How does a binder grip a surface where acidic side chains sit right beside greasy ones? This site on the Flavobacterium nucleoid-associated protein FLJC2902T_24980 mixes aspartates and glutamates, which are costly to pull out of water, with leucines and a tyrosine, which gain from being covered.

Target sequence: MFGDIMGMMGKLKETQQKMEDTKKRLDTVLIDEESNDGLLKITLTANRKVKSITIDDTLLEDKEQLEDYLVLVMNKAIEKATNVNEAELGAVAKDGMPNIPGMDMFK

Starting binder, a nanobody: EVQLVESGGGVVQPGGSLRLSCVASRIFSRLSIMAWYRQTPGNQRDWLATILRSGSAKYADSVKGRFTVSRDNAKNTVYLQMNSLRPEDTALYYCRDELHEYWGQGTLVTVSS

Modelled complex:
Amino acid sequence: MFGDIMGMMGKLKETQQKMEDTKKRLDTVLIDEESNDGLLKITLTANRKVKSITIDDTLLEDKEQLEDYLVLVMNKAIEKATNVNEAELGAVAKDGMPNIPGMDMFK
Amino acid sequence: EVQLVESGGGVVQPGGSLRLSCVASRIFSRLSIMAWYRQTPGNQRDWLATILRSGSAKYADSVKGRFTVSRDNAKNTVYLQMNSLRPEDTALYYCRDELHEYWGQGTLVTVSS
Repeated sequence: MFGDIMGMMGKLKETQQKMEDTKKRLDTVLIDEESNDGLLKITLTANRKVKSITIDDTLLEDKEQLEDYLVLVMNKAIEKATNVNEAELGAVAKDGMPNIPGMDMFK
Repeated sequence: EVQLVESGGGVVQPGGSLRLSCVASRIFSRLSIMAWYRQTPGNQRDWLATILRSGSAKYADSVKGRFTVSRDNAKNTVYLQMNSLRPEDTALYYCRDELHEYWGQGTLVTVSS
């Protein structure tokens, strides 16, 4: 009984540290997304920080068209980065804790 | 709500041509980024072409030089002219409003001898 409690406490601390380390690592994980025609490309981190945007000259001819492309590609990029982020953190949480009552830190 | 309706599909021999139409109806504020896709059984939908409001267009390598997209903004219609058709062009063809993520129901193109 005492060893079981101390073992669970140690595993909880390890899992919390792994979560923090994973969050830091996700800043180095790059997500590339683009419109299907390649006219707009965006790179984010898996923490959803924008690293670069590349715009084809064709989009510079119509400001409203460029804005529509930005909405389109940014939303796709954010969704993709979010999926990677939640999958990585979820895997760490589940692997470290066989039963985390009332906590679903990715939902 | 926007409804997209494709038409113009049919059966054609290799080397033939077809012109597909996509008419947008119902209430919508504007058509912006319009695209054509196609799908074969068991596969994802493949992007073919995108057309901007200005009429400028971009094509996938697989159809460049054979397919031409155009639009008539007054009629809220987008067209896909398909020339030099091959058996591998057999697919269900869709138009899409990329920004609002609306799909049409599709029109079937069959290329067979």

All structures and outcomes here are computed predictions, not measurements. Numbering is sequential along each chain rather than by an antibody scheme. Each binder mutant is made from and compared with the current lead, initially the starting design, and its substitutions are kept only if it takes over.

## T50F and S56Y

In CDR2, T50 rests against target D37, while S56 has no steady partner. Does T50F with S56Y tend to improve or spoil binding? It is predicted to spoil it. No reliable pose emerges; perhaps two aromatic rings are too bulky here.

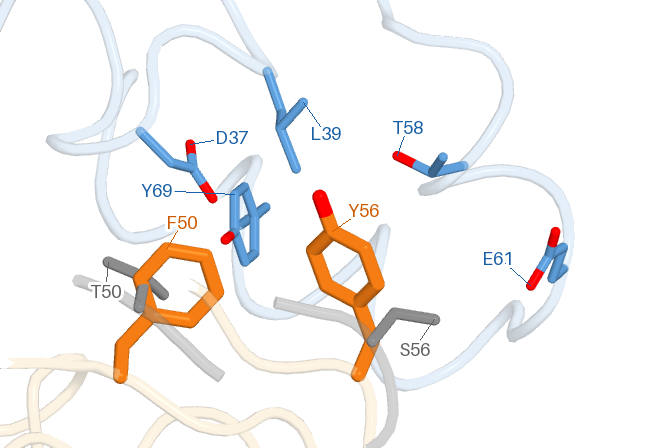
T50F and S56Y (old side chains gray, new orange) with target D37, L39, T58, E61 and Y69 (blue). In every panel, a dashed line is a polar contact in that particular model; only those that persist from model to model count as bonds in the text.

## R53S and E98G

R53 forms salt bridges with target D62, E64 and D68, and E98 grazes target N36 and L72. Is R53S with E98G a help, a hindrance or neither? A predicted hindrance. The pose is uncertain, but serine cannot replace arginine's charge, a plausible cost.

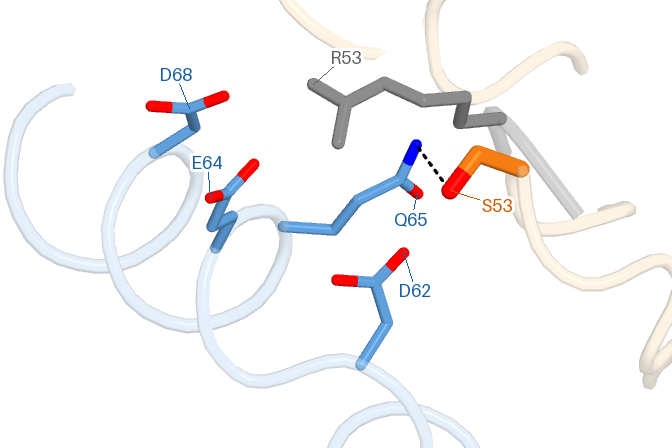
R53S with target D62, E64, Q65 and D68.

## I33E and K58D

I33 lies against target D68 and Y69, and K58 against target D37. Are I33E and K58D likely to make the binder stickier? No, it is expected to be less sticky. No dependable structure results, though two new acids may well repel this acidic surface.

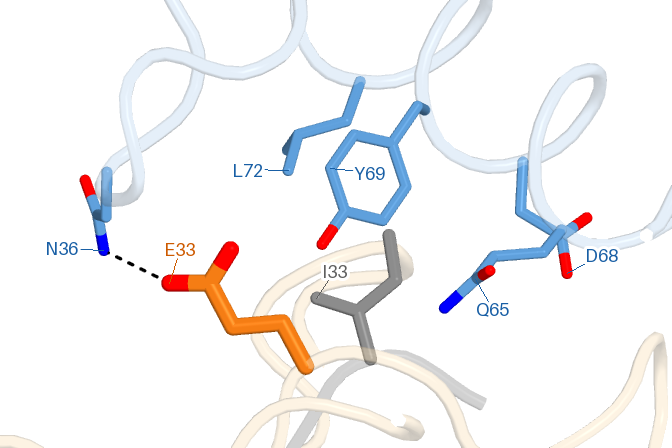
I33E with target Q65, D68 and Y69.

## S32L and K58L

In CDR1, S32 hydrogen-bonds to target Q65 and D68; in CDR2, K58 meets target D37. Would S32L with K58L be preferred over the current lead? No, the lead is predicted to bind better. The mutant's placement is unclear, but leucine side chains offer neither hydrogen bonds nor charge, which may matter.

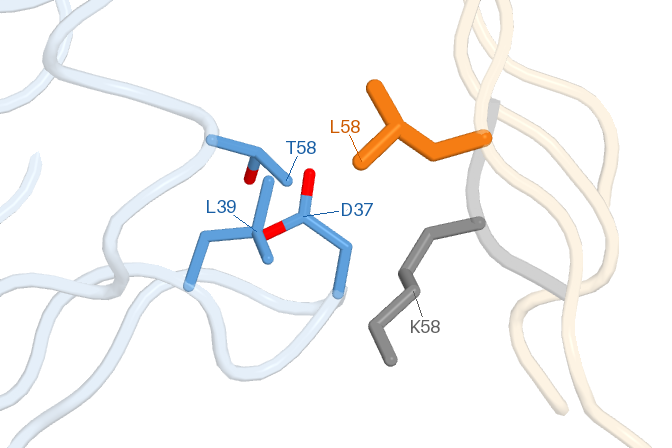
K58L with target D37, L39 and T58.

## S32Y and L52Q

L52 nestles among target L39, L59, Q65 and Y69, while S32 bonds to target Q65 and D68. Does the S32Y, L52Q mutant lose affinity? Yes, predicted affinity falls. Without a trustworthy pose, crowding at 32 and lost hydrophobic contact at 52 remain guesses.

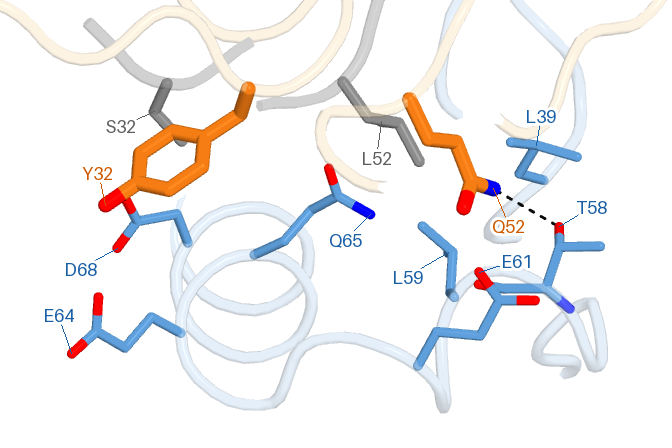
L52Q and S32Y with target L39, L59, Q65 and D68.

## L52R and L99T

L52 covers the target's leucines, and L99 in CDR3 touches target D68 and V71. Do L52R and L99T improve binding or spoil it? They spoil it in the prediction, leaving no convincing pose. Giving up two hydrophobic side chains may outweigh any attraction from the added charge.

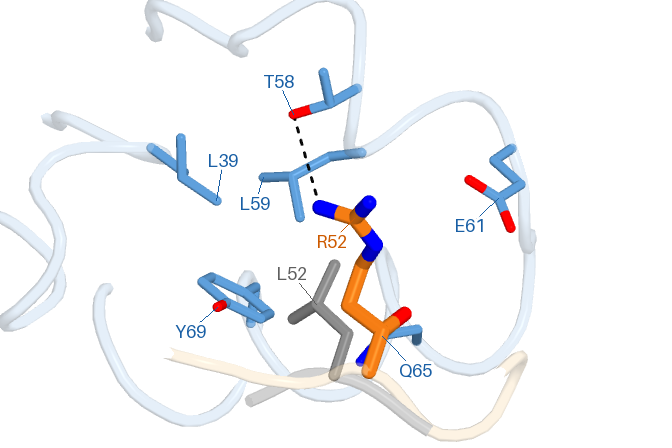
L52R with target L39, L59, Q65 and Y69.

## K58R and L99N

K58 leans on target D37, and L99 on target D68 and V71. What is the verdict on K58R with L99N? A computed hindrance. The geometry is unresolved; since arginine keeps the charge, suspicion falls on the polar asparagine, though neither substitution is tested alone.

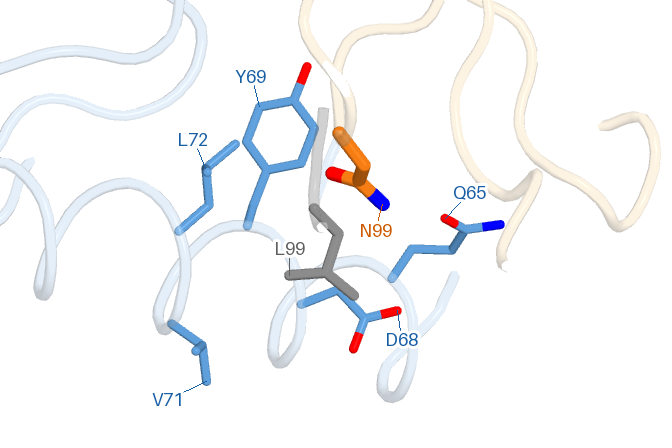
L99N with target D68, Y69, V71 and L72.

## S32G and A57I

S32 hydrogen-bonds to target Q65 and D68, whereas A57 has no consistent contact. Are S32G and A57I likely to make the binder stickier? Yes, far stickier by prediction, and this mutant becomes the current lead.

G32 only brushes target Q65, and I57 target T58, but the whole pose shifts. I33 trades target D68 for Q65, W47 trades target N36 for L39, and T50 gains a hydrogen bond to target D37, while L52 leaves target Q65. Glycine's small size and flexibility may let the binder reseat, and isoleucine may steady CDR2.

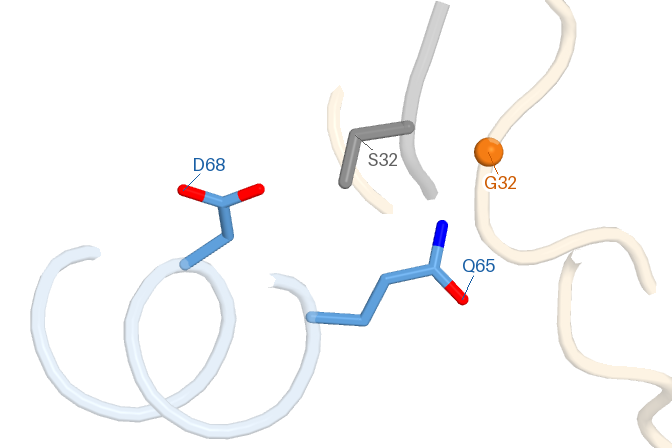
S32G with target Q65 and D68.

## G32F and I57V

G32 and I57 lightly touch target Q65 and T58, respectively. Would G32F with I57V be preferred? No, the current lead is predicted to bind far better. F32 still only grazes target Q65, and V57 has no steady partner. W47 loses target L39 and S56 loses target E61, suggesting disturbed seating.

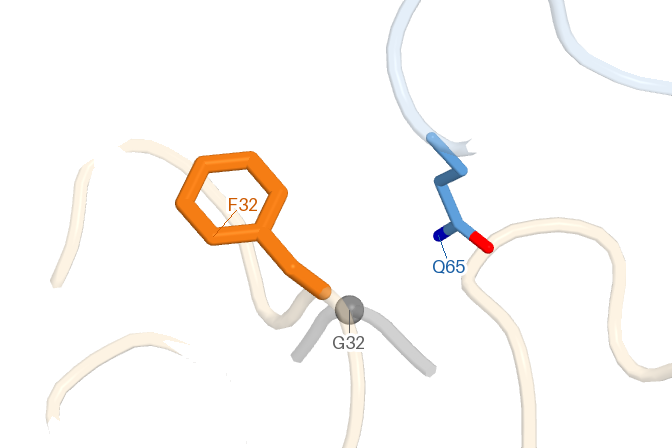
G32F with target Q65.

## R53S and I57V

R53 now lies against target Q65, with a backbone hydrogen bond, and I57 skims target T58. Does R53S with I57V cost affinity? Yes, the predicted loss is large. No pose is credible enough to explain why, although both mutants carrying V57 fare badly.

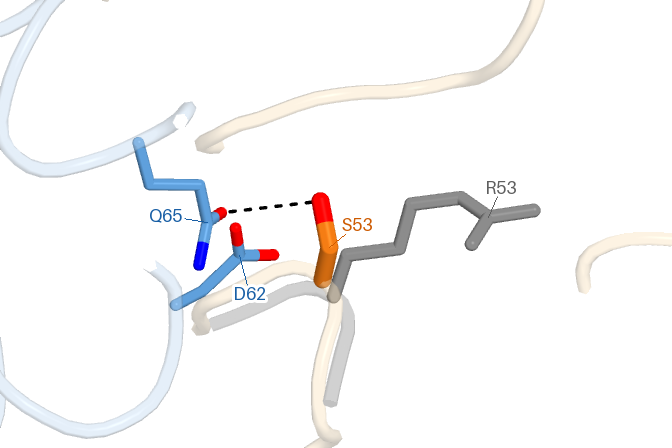
R53S with target D62 and Q65.

## R53S and S54N

R53 holds target Q65, while S54 just reaches target E61 and D62. Does R53S with S54N tend to improve or spoil binding? It is predicted to spoil it badly. The contacts are uncertain, but removing positive charge near these acids could contribute.

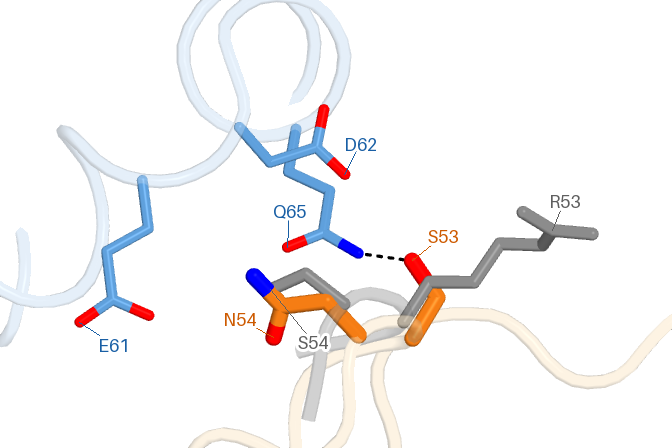
R53S and S54N with target E61, D62 and Q65.

## S56K and I57A

S56 sits against target E61, and I57 near target T58. Do S56K and I57A help or hinder? They greatly hinder modelled binding, and no clear pose emerges. Lysine may fit poorly despite its favorable charge, or restoring alanine may undo the earlier gain.

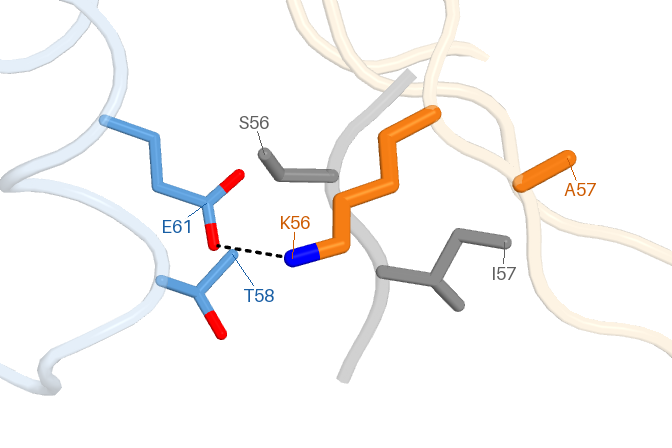
S56K and I57A with target T58 and E61.

## L52W and S56H

L52 now contacts target T58 and L59, and S56 target E61. Will L52W with S56H make a stickier binder? No, it is expected to be far less sticky. The arrangement is uncertain, but both side chains grow, so crowding is plausible.

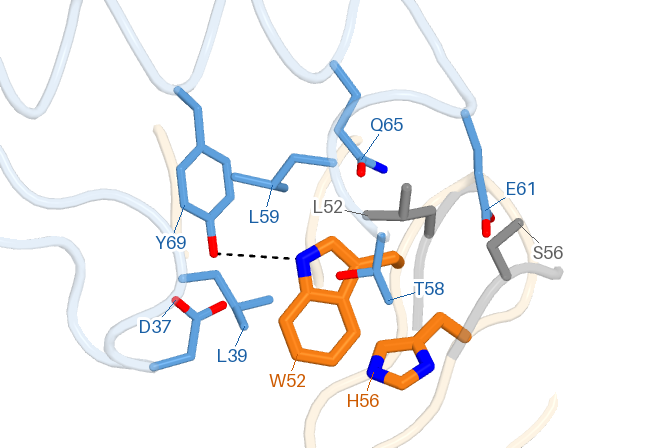
L52W and S56H with target L39, T58, L59 and E61.

## R30S and I57T

R30 forms a salt bridge with target E64, and I57 grazes target T58. Would R30S with I57T beat the current lead? No, the lead is computed to bind far better. Neither new residue holds a contact, W47 and T50 lose target L39, and R96 approaches the like-charged target K76. A new hydrogen bond from S54 to target E61 apparently cannot compensate.

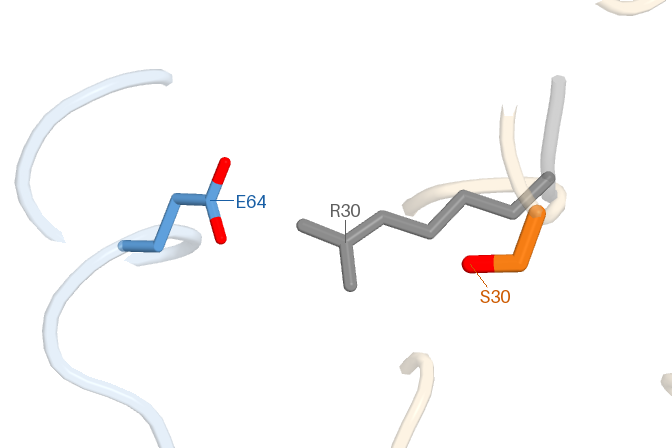
R30S with target E64.

## S54R and S56A

S54 scarcely meets target E61 and D62, while S56 rests on target E61. Does the S54R, S56A mutant lose affinity? No, it gains predicted affinity and becomes the current lead, retaining G32 and I57.

R54 presses against target D62 with a backbone hydrogen bond, and A56 keeps the contact with target E61. Target Q65 gains packing from L52, and its backbone hydrogen bond switches from R53 to I33. Arginine probably suits this acidic stretch even without a salt bridge, though the credit belongs to the pair.

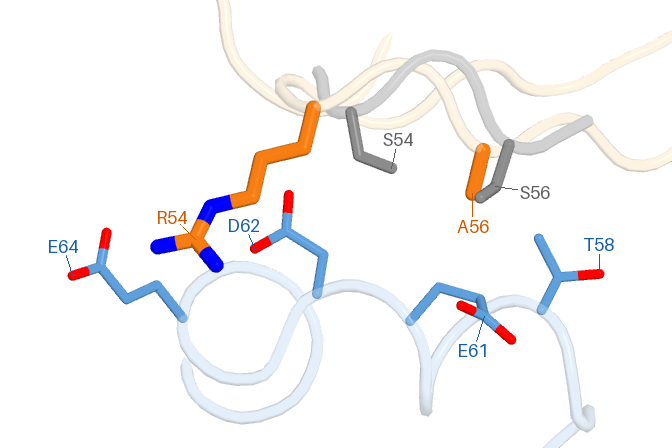
S54R and S56A with target T58, E61, D62 and E64.

## G32S and L52V

G32 brushes target Q65, and L52 fits among target T58, L59, D62 and Q65. Do G32S and L52V improve or spoil binding? They are predicted to spoil it severely, with no reliable pose. Valine may be too short, or serine may hinder the shifted seating.

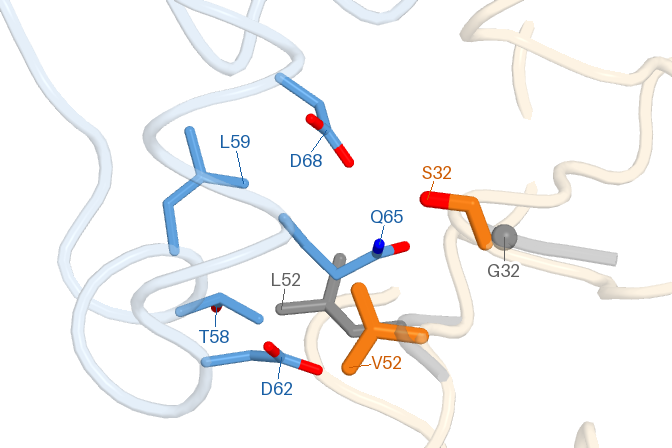
L52V and G32S, laid onto the earlier design's pose, with target T58, L59, D62, Q65 and D68.

## G32T and L99K

G32 borders target Q65, and L99 covers target D68 and Y69. Is G32T with L99K a help or a hindrance? A large predicted hindrance. K99 gains a salt bridge with target D68, but I33 loses its backbone hydrogen bond, and W47 and T50 leave target L39. Those losses seem to outweigh the new charge pair.

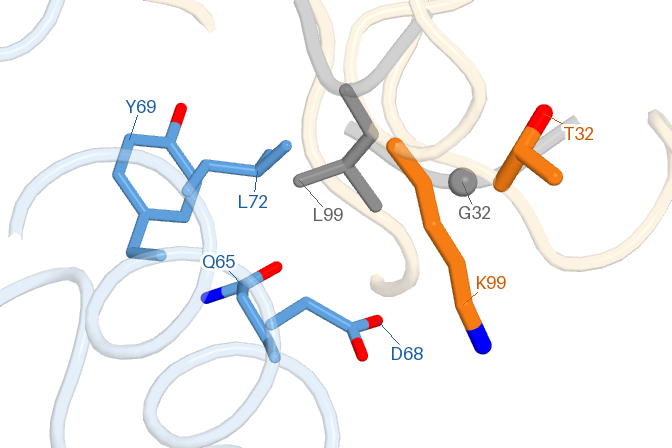
L99K and G32T with target Q65, D68, Y69 and L72.

## G32R and I33V

G32 skims target Q65, while I33 lies across target Q65 and Y69. Are G32R and I33V likely to add stickiness? No, modelled binding weakens. R32 forms a salt bridge with target D68 and V33 keeps both packing partners, but the backbone hydrogen bond at 33 goes. W47 also loses target L39 and E98 loses target Y69, suggesting a poorer fit.

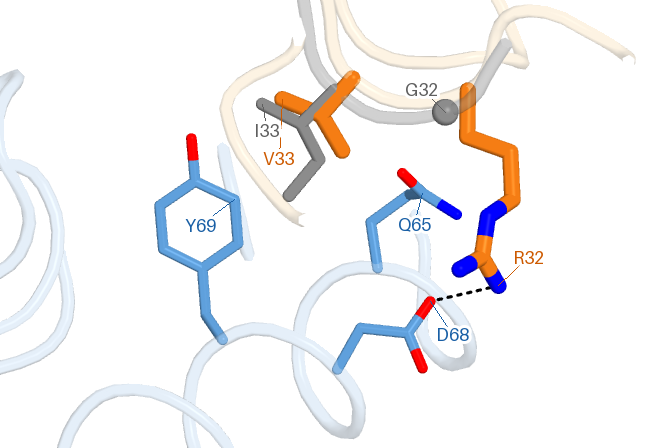
I33V and G32R with target Q65, D68 and Y69.

## R53S and R96K

R53 rests on target Q65, and R96 on target N36. Would R53S with R96K be preferred? No, the current lead is predicted to bind better. S53 hydrogen-bonds to target D62 and Q65, but K96 hardly reaches target N36. I33 and Y37 lose hydrogen bonds and W47 leaves target L39, probably costing more than serine gains.

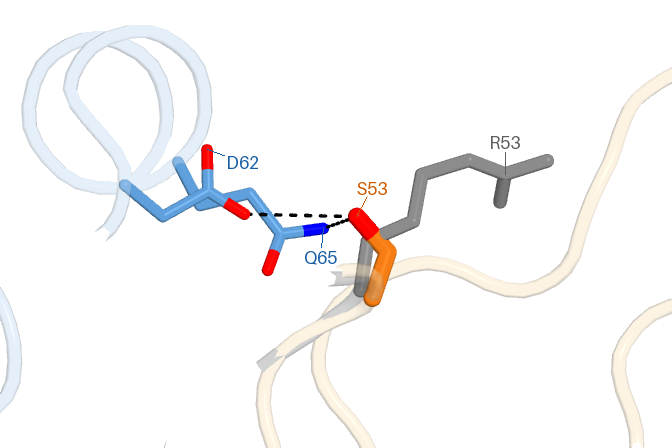
R53S with target D62 and Q65.

## What the predictions favor

The best design carries S32G, S54R, S56A and A57I. It is predicted to bind far better than the start, with moderate confidence in its interface.

Final sequence: EVQLVESGGGVVQPGGSLRLSCVASRIFSRLGIMAWYRQTPGNQRDWLATILRRGAIKYADSVKGRFTVSRDNAKNTVYLQMNSLRPEDTALYYCRDELHEYWGQGTLVTVSS

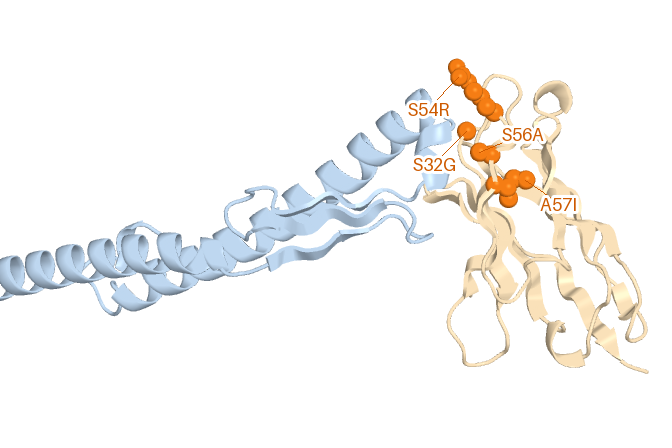
The final complex, with the target pale blue, the binder pale orange and side chains that differ from the start as orange spheres.

The predictions favor hydrophobic packing at the center: I33 on target Q65 and Y69, L52 on target T58 and L59, L99 on target D68 and Y69, and framework W47 on target L39, a contact repeatedly lost in poorer mutants. Polar side chains surround it, with Y37 and T50 hydrogen-bonding to target N36 and D37, and K58 and E101 pairing with target D56 and K76. Arginines at 53 and 54 lie against target Q65 and D62.

They also favor glycine at binder position 32 together with isoleucine at 57, although both make little contact, and a small residue at 56. Because substitutions come in pairs, the warnings are inferences: avoid side chains at 32, acids at 33 and 58, replacing L52, R53 or L99, and adding a salt bridge at the expense of the surrounding fit.